# Nanobody mutations at a dUTPase surface

The target is deoxyuridine 5'-triphosphate nucleotidohydrolase (dUTPase) from Rhizobium rhizogenes, an enzyme that hydrolyzes dUTP and so helps keep uracil out of DNA.

Target sequence: MTIHTDTRPTLNLIRLAHGRGLDLPAYETKGAAGMDLRAAIEDGTTLTLAPGKRALVPSGFIFEIPEGFEAQIRPRSGLAFKNGITCLNSPGTVDSDYRGEVKVLLINHGDEPFEITRGMRIAQVVIAPVTQVRVAEITEVSDTARGAGGFGSTGV

The site spans strands, loops and a short helical stretch. It mixes nonpolar residues, including Leu16, Ile41, Leu47 and Ile62, with charged ones such as Glu42, Arg54, Glu101 and Lys103. The binder is a 123-residue nanobody, numbered sequentially along its chain.

Starting design: EVQLVESGGGVVQPGRSLRLSCAASGFTYSEATMHWVRQAPGKGLEWIGNIYSGGVTEYNPSLKSLVTISRDDSTNTLYLQMNSLRAEDTAIYYCAREALYPTHDNPSLFDYWGKGTLVTVSS

Co-folded model of the target and the binder:
Amino acid sequence: MTIHTDTRPTLNLIRLAHGRGLDLPAYETKGAAGMDLRAAIEDGTTLTLAPGKRALVPSGFIFEIPEGFEAQIRPRSGLAFKNGITCLNSPGTVDSDYRGEVKVLLINHGDEPFEITRGMRIAQVVIAPVTQVRVAEITEVSDTARGAGGFGSTGV
Amino acid sequence: EVQLVESGGGVVQPGRSLRLSCAASGFTYSEATMHWVRQAPGKGLEWIGNIYSGGVTEYNPSLKSLVTISRDDSTNTLYLQMNSLRAEDTAIYYCAREALYPTHDNPSLFDYWGKGTLVTVSS
Repeated sequence: MTIHTDTRPTLNLIRLAHGRGLDLPAYETKGAAGMDLRAAIEDGTTLTLAPGKRALVPSGFIFEIPEGFEAQIRPRSGLAFKNGITCLNSPGTVDSDYRGEVKVLLINHGDEPFEITRGMRIAQVVIAPVTQVRVAEITEVSDTARGAGGFGSTGV
Repeated sequence: EVQLVESGGGVVQPGRSLRLSCAASGFTYSEATMHWVRQAPGKGLEWIGNIYSGGVTEYNPSLKSLVTISRDDSTNTLYLQMNSLRAEDTAIYYCAREALYPTHDNPSLFDYWGKGTLVTVSS
């Protein structure tokens, strides 16, 4: 009998007052890569995002991201396809030492105004490992079969 | 009516400490994110830091070692503790309430400001 242990890093969240009552981000399926972020705007309020305009929308949470990871704020594919709504700075990188509220910078590339209400799923967050590198300046690079070639340089 | 009133400014000697206060009224203070901002003579606005509901703070990295922001939700009061004051800290100090969300019609990050309190650091 094999015992599985949960070795997943923990994402700690602090709920801010304007995030009261919103669901915590969660993976909705076993294979989900991301978790939905919801708009933490005031209940009963509609934020209208006109074509070409942008808004900075609070999530209601501070993320304590474990060292060695980042949070990436990405568009939801449905909003992008159906409404032209994306994250202006996608993927928005949230560093593991950031201690401010996670906010979503939305832009409307669509042709119609888009209405945001409290609790609407406006983005997704992906927690991803990061690698910091040592940077070394060199004067020559090693040879490869690809070399400086681009598209199609290795055949077919 | 939302009101923010700063106090505690004045003339202080270099190397001394000073605590500024901001009295808030007209809104649910305990739920608001509050900021301190200063403007030195002839200079632009400089953000000092903020404090979220529940007390989590962020600071301008250049000022982080010199300032502490705190809040007392029972008295609706925001505080700025400043230590080891220098002549370059001479400024008008403002408290401000963070707008919950900037909009295309009101893009400002802060929706209400106090009138400011002057701090002069001189020997």

All structures and changes in binding described here come from computation, not measurement. Each candidate is made from the best design so far and compared with it.

## S53D

Binder Ser53, in CDR2, rests against target Ala17 and hydrogen-bonds to its backbone. Aspartate is predicted to be very damaging. No reliable binding pose emerges, perhaps because this spot accommodates neither extra size nor charge easily.

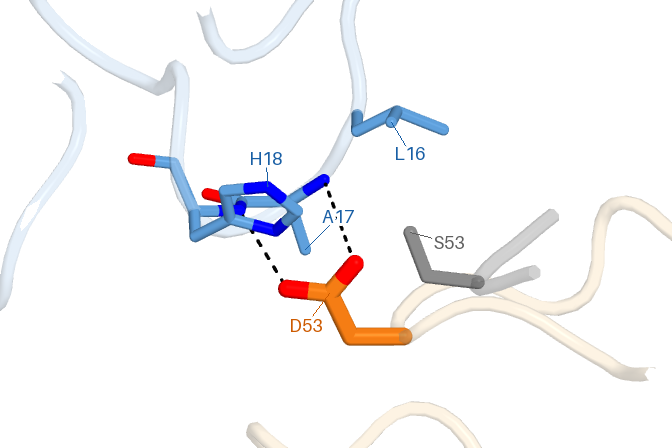
S53D near target Leu16, Ala17 and His18, with the old side chain gray, the new one orange and target residues blue. These views use one predicted model apiece and draw its polar contacts as dashes; only those that persist from model to model count as bonds in the text.

## Y101H

In CDR3, binder Tyr101 lies against target Ile41 and Leu47. The histidine candidate comes out far behind in the prediction, and its placement is uncertain. A smaller, more polar ring probably covers these aliphatic side chains less well.

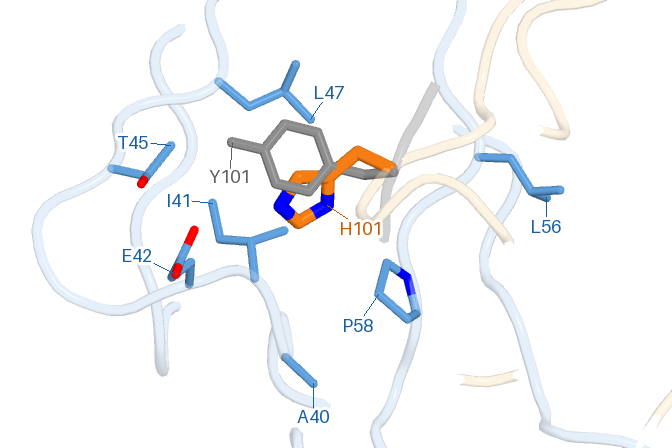
Y101H laid onto the earlier design's pose, near target Ile41 and Leu47.

## E58N

Binder Glu58, in CDR2, touches target Gly100. Asparagine is strongly favored by the calculation, and E58N is carried forward. Asn58 contacts target Arg99 and hydrogen-bonds to its backbone. Unlike a carboxylate, an amide can donate hydrogen bonds as well as accept them, which may suit this loop.

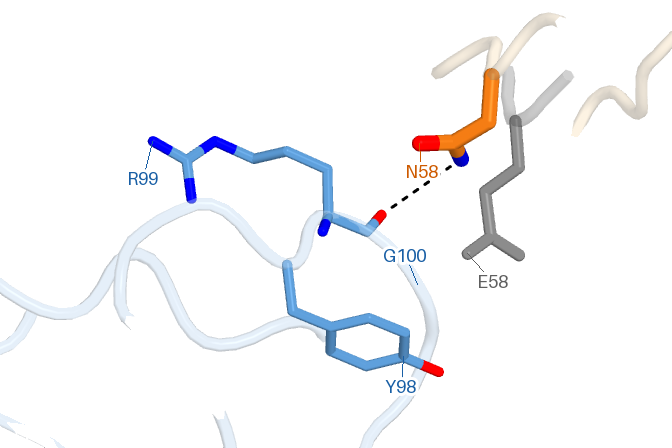
E58N beside target Tyr98, Arg99 and Gly100.

## N58L

Leucine replaces binder Asn58, the backbone partner of target Arg99. The mutation is predicted to be highly deleterious. Leucine still touches Arg99 but cannot form the hydrogen bond, a likely cause of the drop. Elsewhere, binder Val56 trades target Ile62 for Leu16, while binder Glu31 and Leu100 lose target Ala17 and His18, respectively.

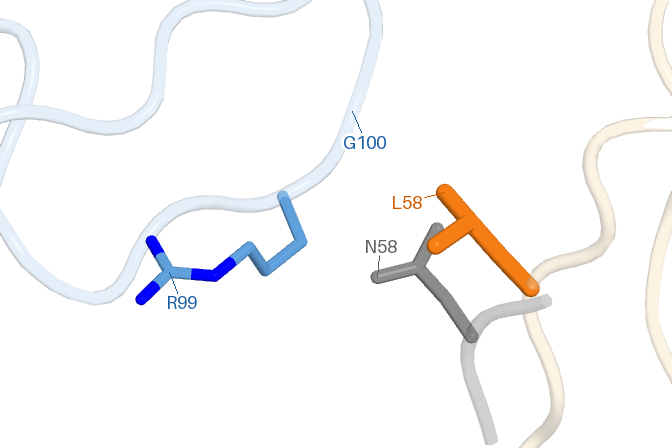
N58L beside target Arg99 and Gly100.

## S53I

This candidate puts isoleucine where binder Ser53 bonds to the backbone of target Ala17. The calculation strongly disfavors it and yields no dependable complex. A branched hydrocarbon offers no hydrogen bond and may crowd the target.

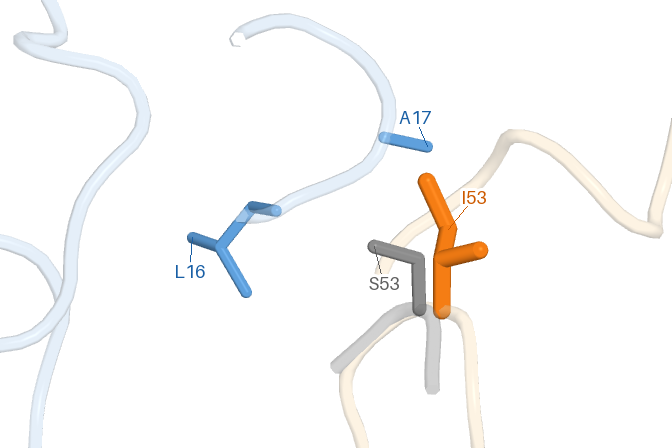
S53I near target Leu16 and Ala17.

## Y52L

Binder Tyr52, in CDR2, contacts target Leu16, Ile62, Gly100 and Glu101, and hydrogen-bonds to the Glu101 backbone. With leucine, the design falls far behind in the prediction and cannot be placed with confidence. Leucine presumably cannot replace the combination of a broad ring and a hydroxyl.

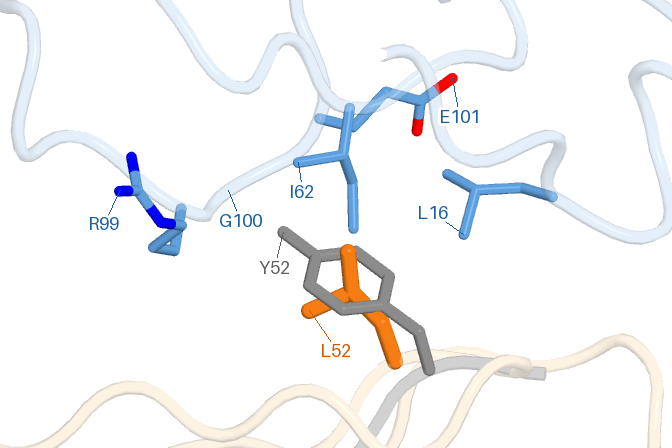
Y52L among target Leu16, Ile62, Gly100 and Glu101.

## S53R

Arginine takes the place of binder Ser53 against target Ala17. It is predicted to be severely damaging, and the binding geometry is unresolved. Since both charges and a hydrocarbon fare badly here, size is a plausible common problem.

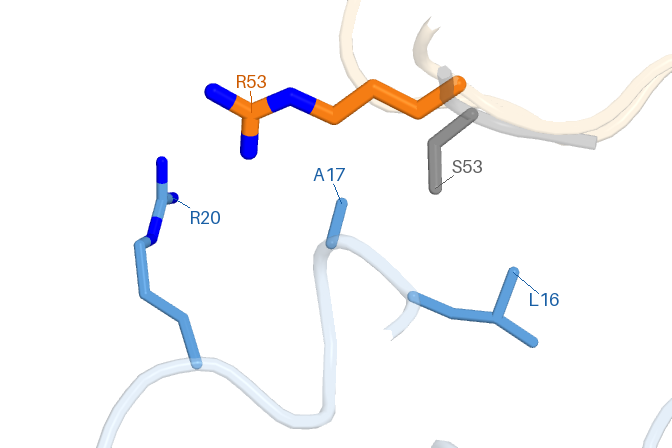
S53R near target Leu16, Ala17 and Arg20.

## L100E

In the best design so far, binder Leu100 of CDR3 nestles against target His18, Ile41 and Pro58. Glutamate is heavily disfavored by the calculation, with no trustworthy pose. Burying a carboxylate on this largely nonpolar patch would probably be costly.

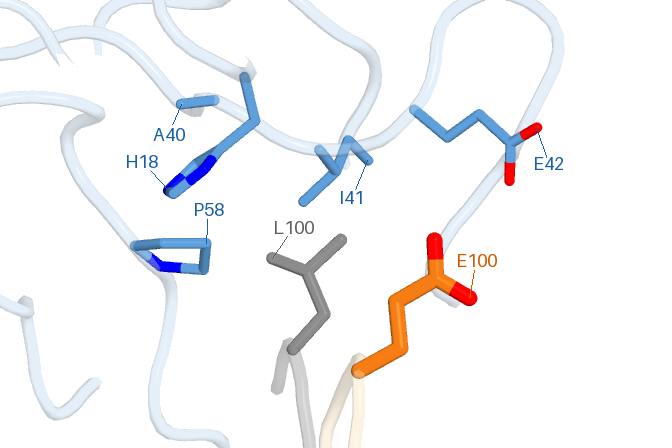
L100E among target His18, Ile41, Glu42 and Pro58.

## L100D

The shorter aspartate now replaces binder Leu100 at target His18, Ile41 and Pro58. This candidate also comes out far behind in the prediction, without a credible docking arrangement. Both acids sacrifice hydrophobic surface, and nearby target Glu42 may repel them.

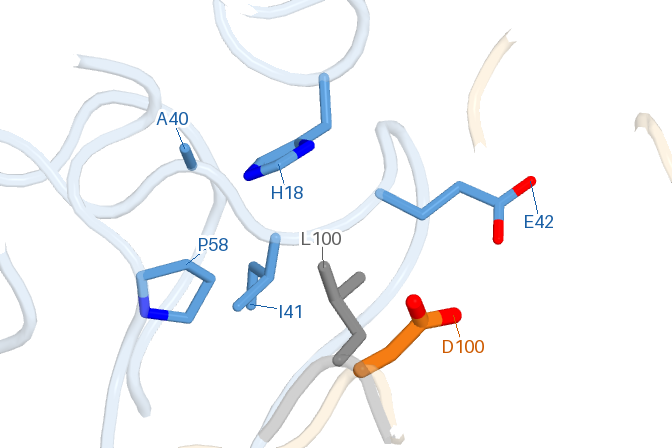
L100D laid onto the earlier design's pose, near target His18, Ile41, Glu42 and Pro58.

## T103Y

Binder Thr103, in CDR3, touches target Ala55. Tyrosine is predicted to be strongly deleterious. It keeps that contact and also reaches target Leu47, so the contacts do not explain the loss. Touching more of the target does not guarantee improvement.

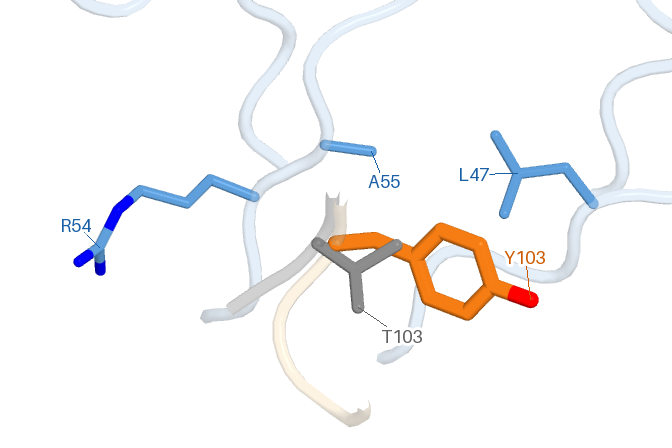
T103Y near target Leu47, Arg54 and Ala55.

## E98T

Binder Glu98, in CDR3, forms a salt bridge with target Lys103 while sitting near the like charge of target Glu101. The calculation sharply disfavors threonine and leaves the pose in doubt. The salt bridge appears to be worth more than any relief from repulsion.

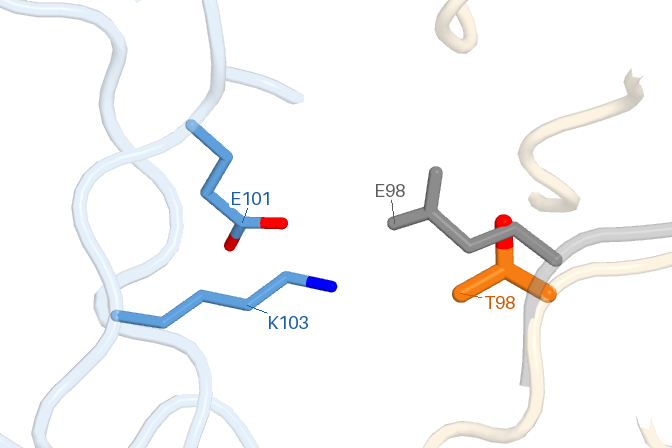
E98T beside target Glu101 and Lys103.

## N58I

Isoleucine is substituted for binder Asn58, which bonds to the backbone of target Arg99. The predicted damage is large. Like leucine, it touches Arg99 without the hydrogen bond, again suggesting that the amide matters. Binder Val56 gains target Leu16, but binder Tyr52 loses target Gly100, and binder Glu31 loses both target Ala17 and a salt bridge to Arg20.

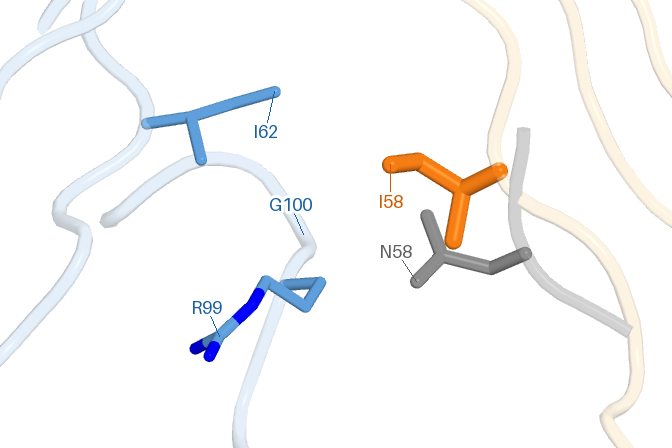
N58I near target Ile62, Arg99 and Gly100.

## H104D

Binder His104, in CDR3, contacts target Lys53 and Arg54, with hydrogen bonding to Arg54 that includes a link between backbones. Aspartate is predicted to be beneficial, so H104D joins E58N.

Asp104 keeps the packing and backbone link, while its side chain hydrogen-bonds to the Arg54 backbone and forms a salt bridge with that residue. Binder Leu100 also gains contact with target Glu42. Placing an acid against this basic patch is the likely advantage.

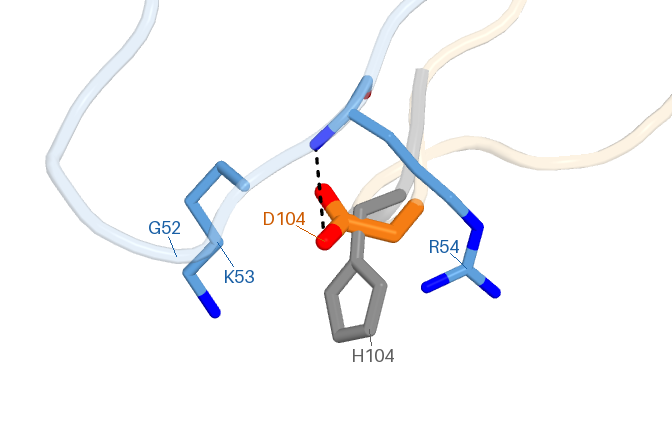
H104D beside target Gly52, Lys53 and Arg54.

## P102R

Binder Pro102, in CDR3, leans on target Leu56, and their backbones share a hydrogen bond. Arginine comes out ahead in the prediction, and P102R is retained. Both interactions persist, while binder Thr103 loosens from target Ala55 and binder Asp105 loses its salt bridge to target Lys53. These contacts leave the gain unexplained.

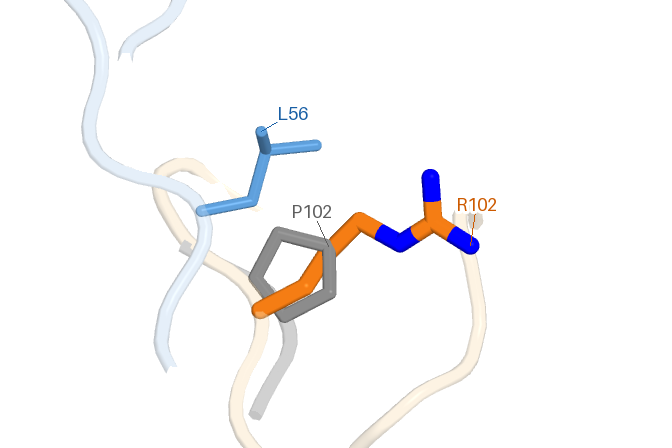
P102R beside target Leu56.

## D104E

Binder Asp104 touches target Lys53 and holds Arg54 through hydrogen bonds and a salt bridge. Lengthening it to glutamate is predicted to be neutral, so aspartate stays. Glutamate loses the link between backbones but lies against Arg54 and preserves the other interactions. Charge seems to matter more here than length.

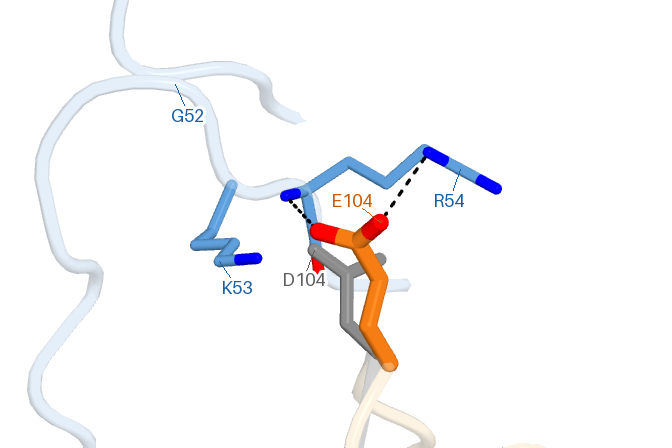
D104E beside target Gly52, Lys53 and Arg54.

## S53N

Asparagine replaces binder Ser53 at the backbone of target Ala17. The calculation disfavors it, though less severely than the earlier substitutions here. It keeps the Ala17 interactions, touches target Leu16 and hydrogen-bonds to target His18. Those contacts do not account for the decline, but fitting a larger side chain may carry a cost.

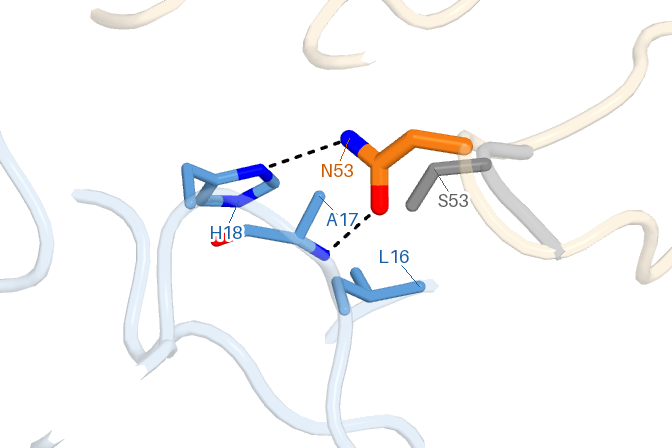
S53N near target Leu16, Ala17 and His18.

## T103S

Binder Thr103 now only grazes target Leu47, Arg54 and Ala55. Serine is predicted to be tolerated, with no clear change, and threonine stays. The serine settles against Ala55, and the missing methyl group apparently contributes little.

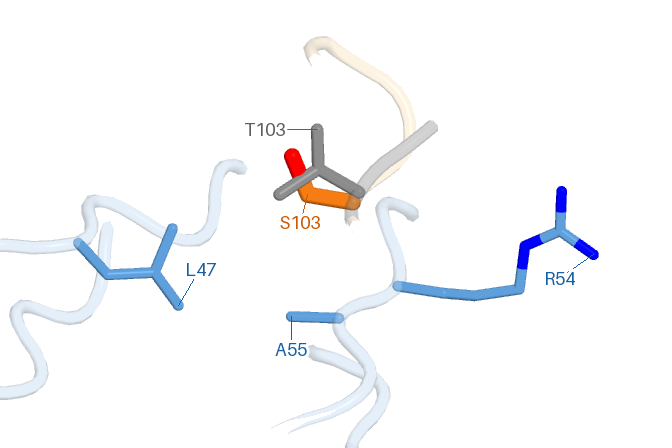
T103S near target Leu47, Arg54 and Ala55.

## N58D

This mutation turns the amide of binder Asn58, bonded to the backbone of target Arg99, into a carboxylate. The candidate comes out behind in the prediction. Aspartate makes no persistent target contact despite its similar shape, suggesting that the position needs a neutral hydrogen-bond donor.

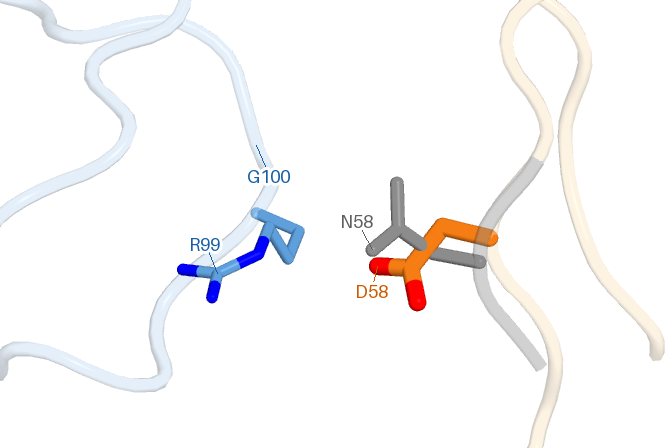
N58D beside target Arg99 and Gly100.

## E58N+P102R+H104D

The best design overall carries E58N+P102R+H104D. It comes out far ahead of the starting design in the prediction, with a confidently modelled interface.

Final design: EVQLVESGGGVVQPGRSLRLSCAASGFTYSEATMHWVRQAPGKGLEWIGNIYSGGVTNYNPSLKSLVTISRDDSTNTLYLQMNSLRAEDTAIYYCAREALYRTDDNPSLFDYWGKGTLVTVSS

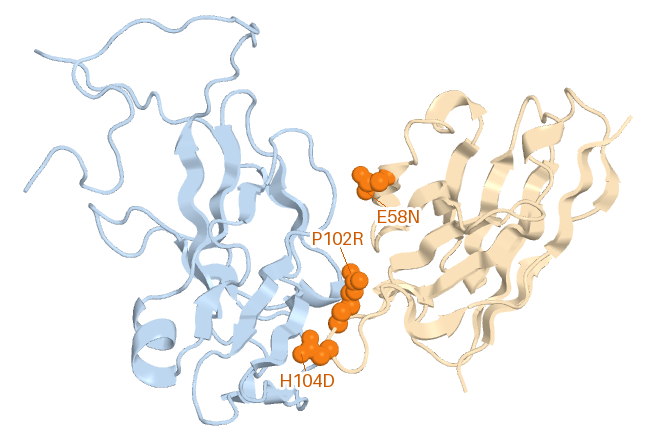
The whole final complex, with the target pale blue, the binder pale orange and the side chains of E58N+P102R+H104D as orange spheres.

## What this target wants from a binder

In CDR2, the predictions favor side chains that hydrogen-bond to the target's backbone: aromatic Tyr52 to target Glu101, small Ser53 to target Ala17, and the Asn58 amide to target Arg99.

In CDR3, they favor hydrophobic Leu100 and aromatic Tyr101 over the target patch formed by Ile41, Leu47 and Pro58. Acids are preferred where they meet basic partners, with binder Glu98 at target Lys103 and either aspartate or glutamate at binder position 104, facing target Arg54. Arginine is preferred to proline at binder position 102, for unclear reasons, and threonine or serine suits position 103.

On the binder, the predictions argue against enlarging Ser53, placing tyrosine at 103, putting acids at 100, shrinking either interface tyrosine, removing the Glu98 charge, or exchanging the Asn58 amide for an acid or a hydrocarbon.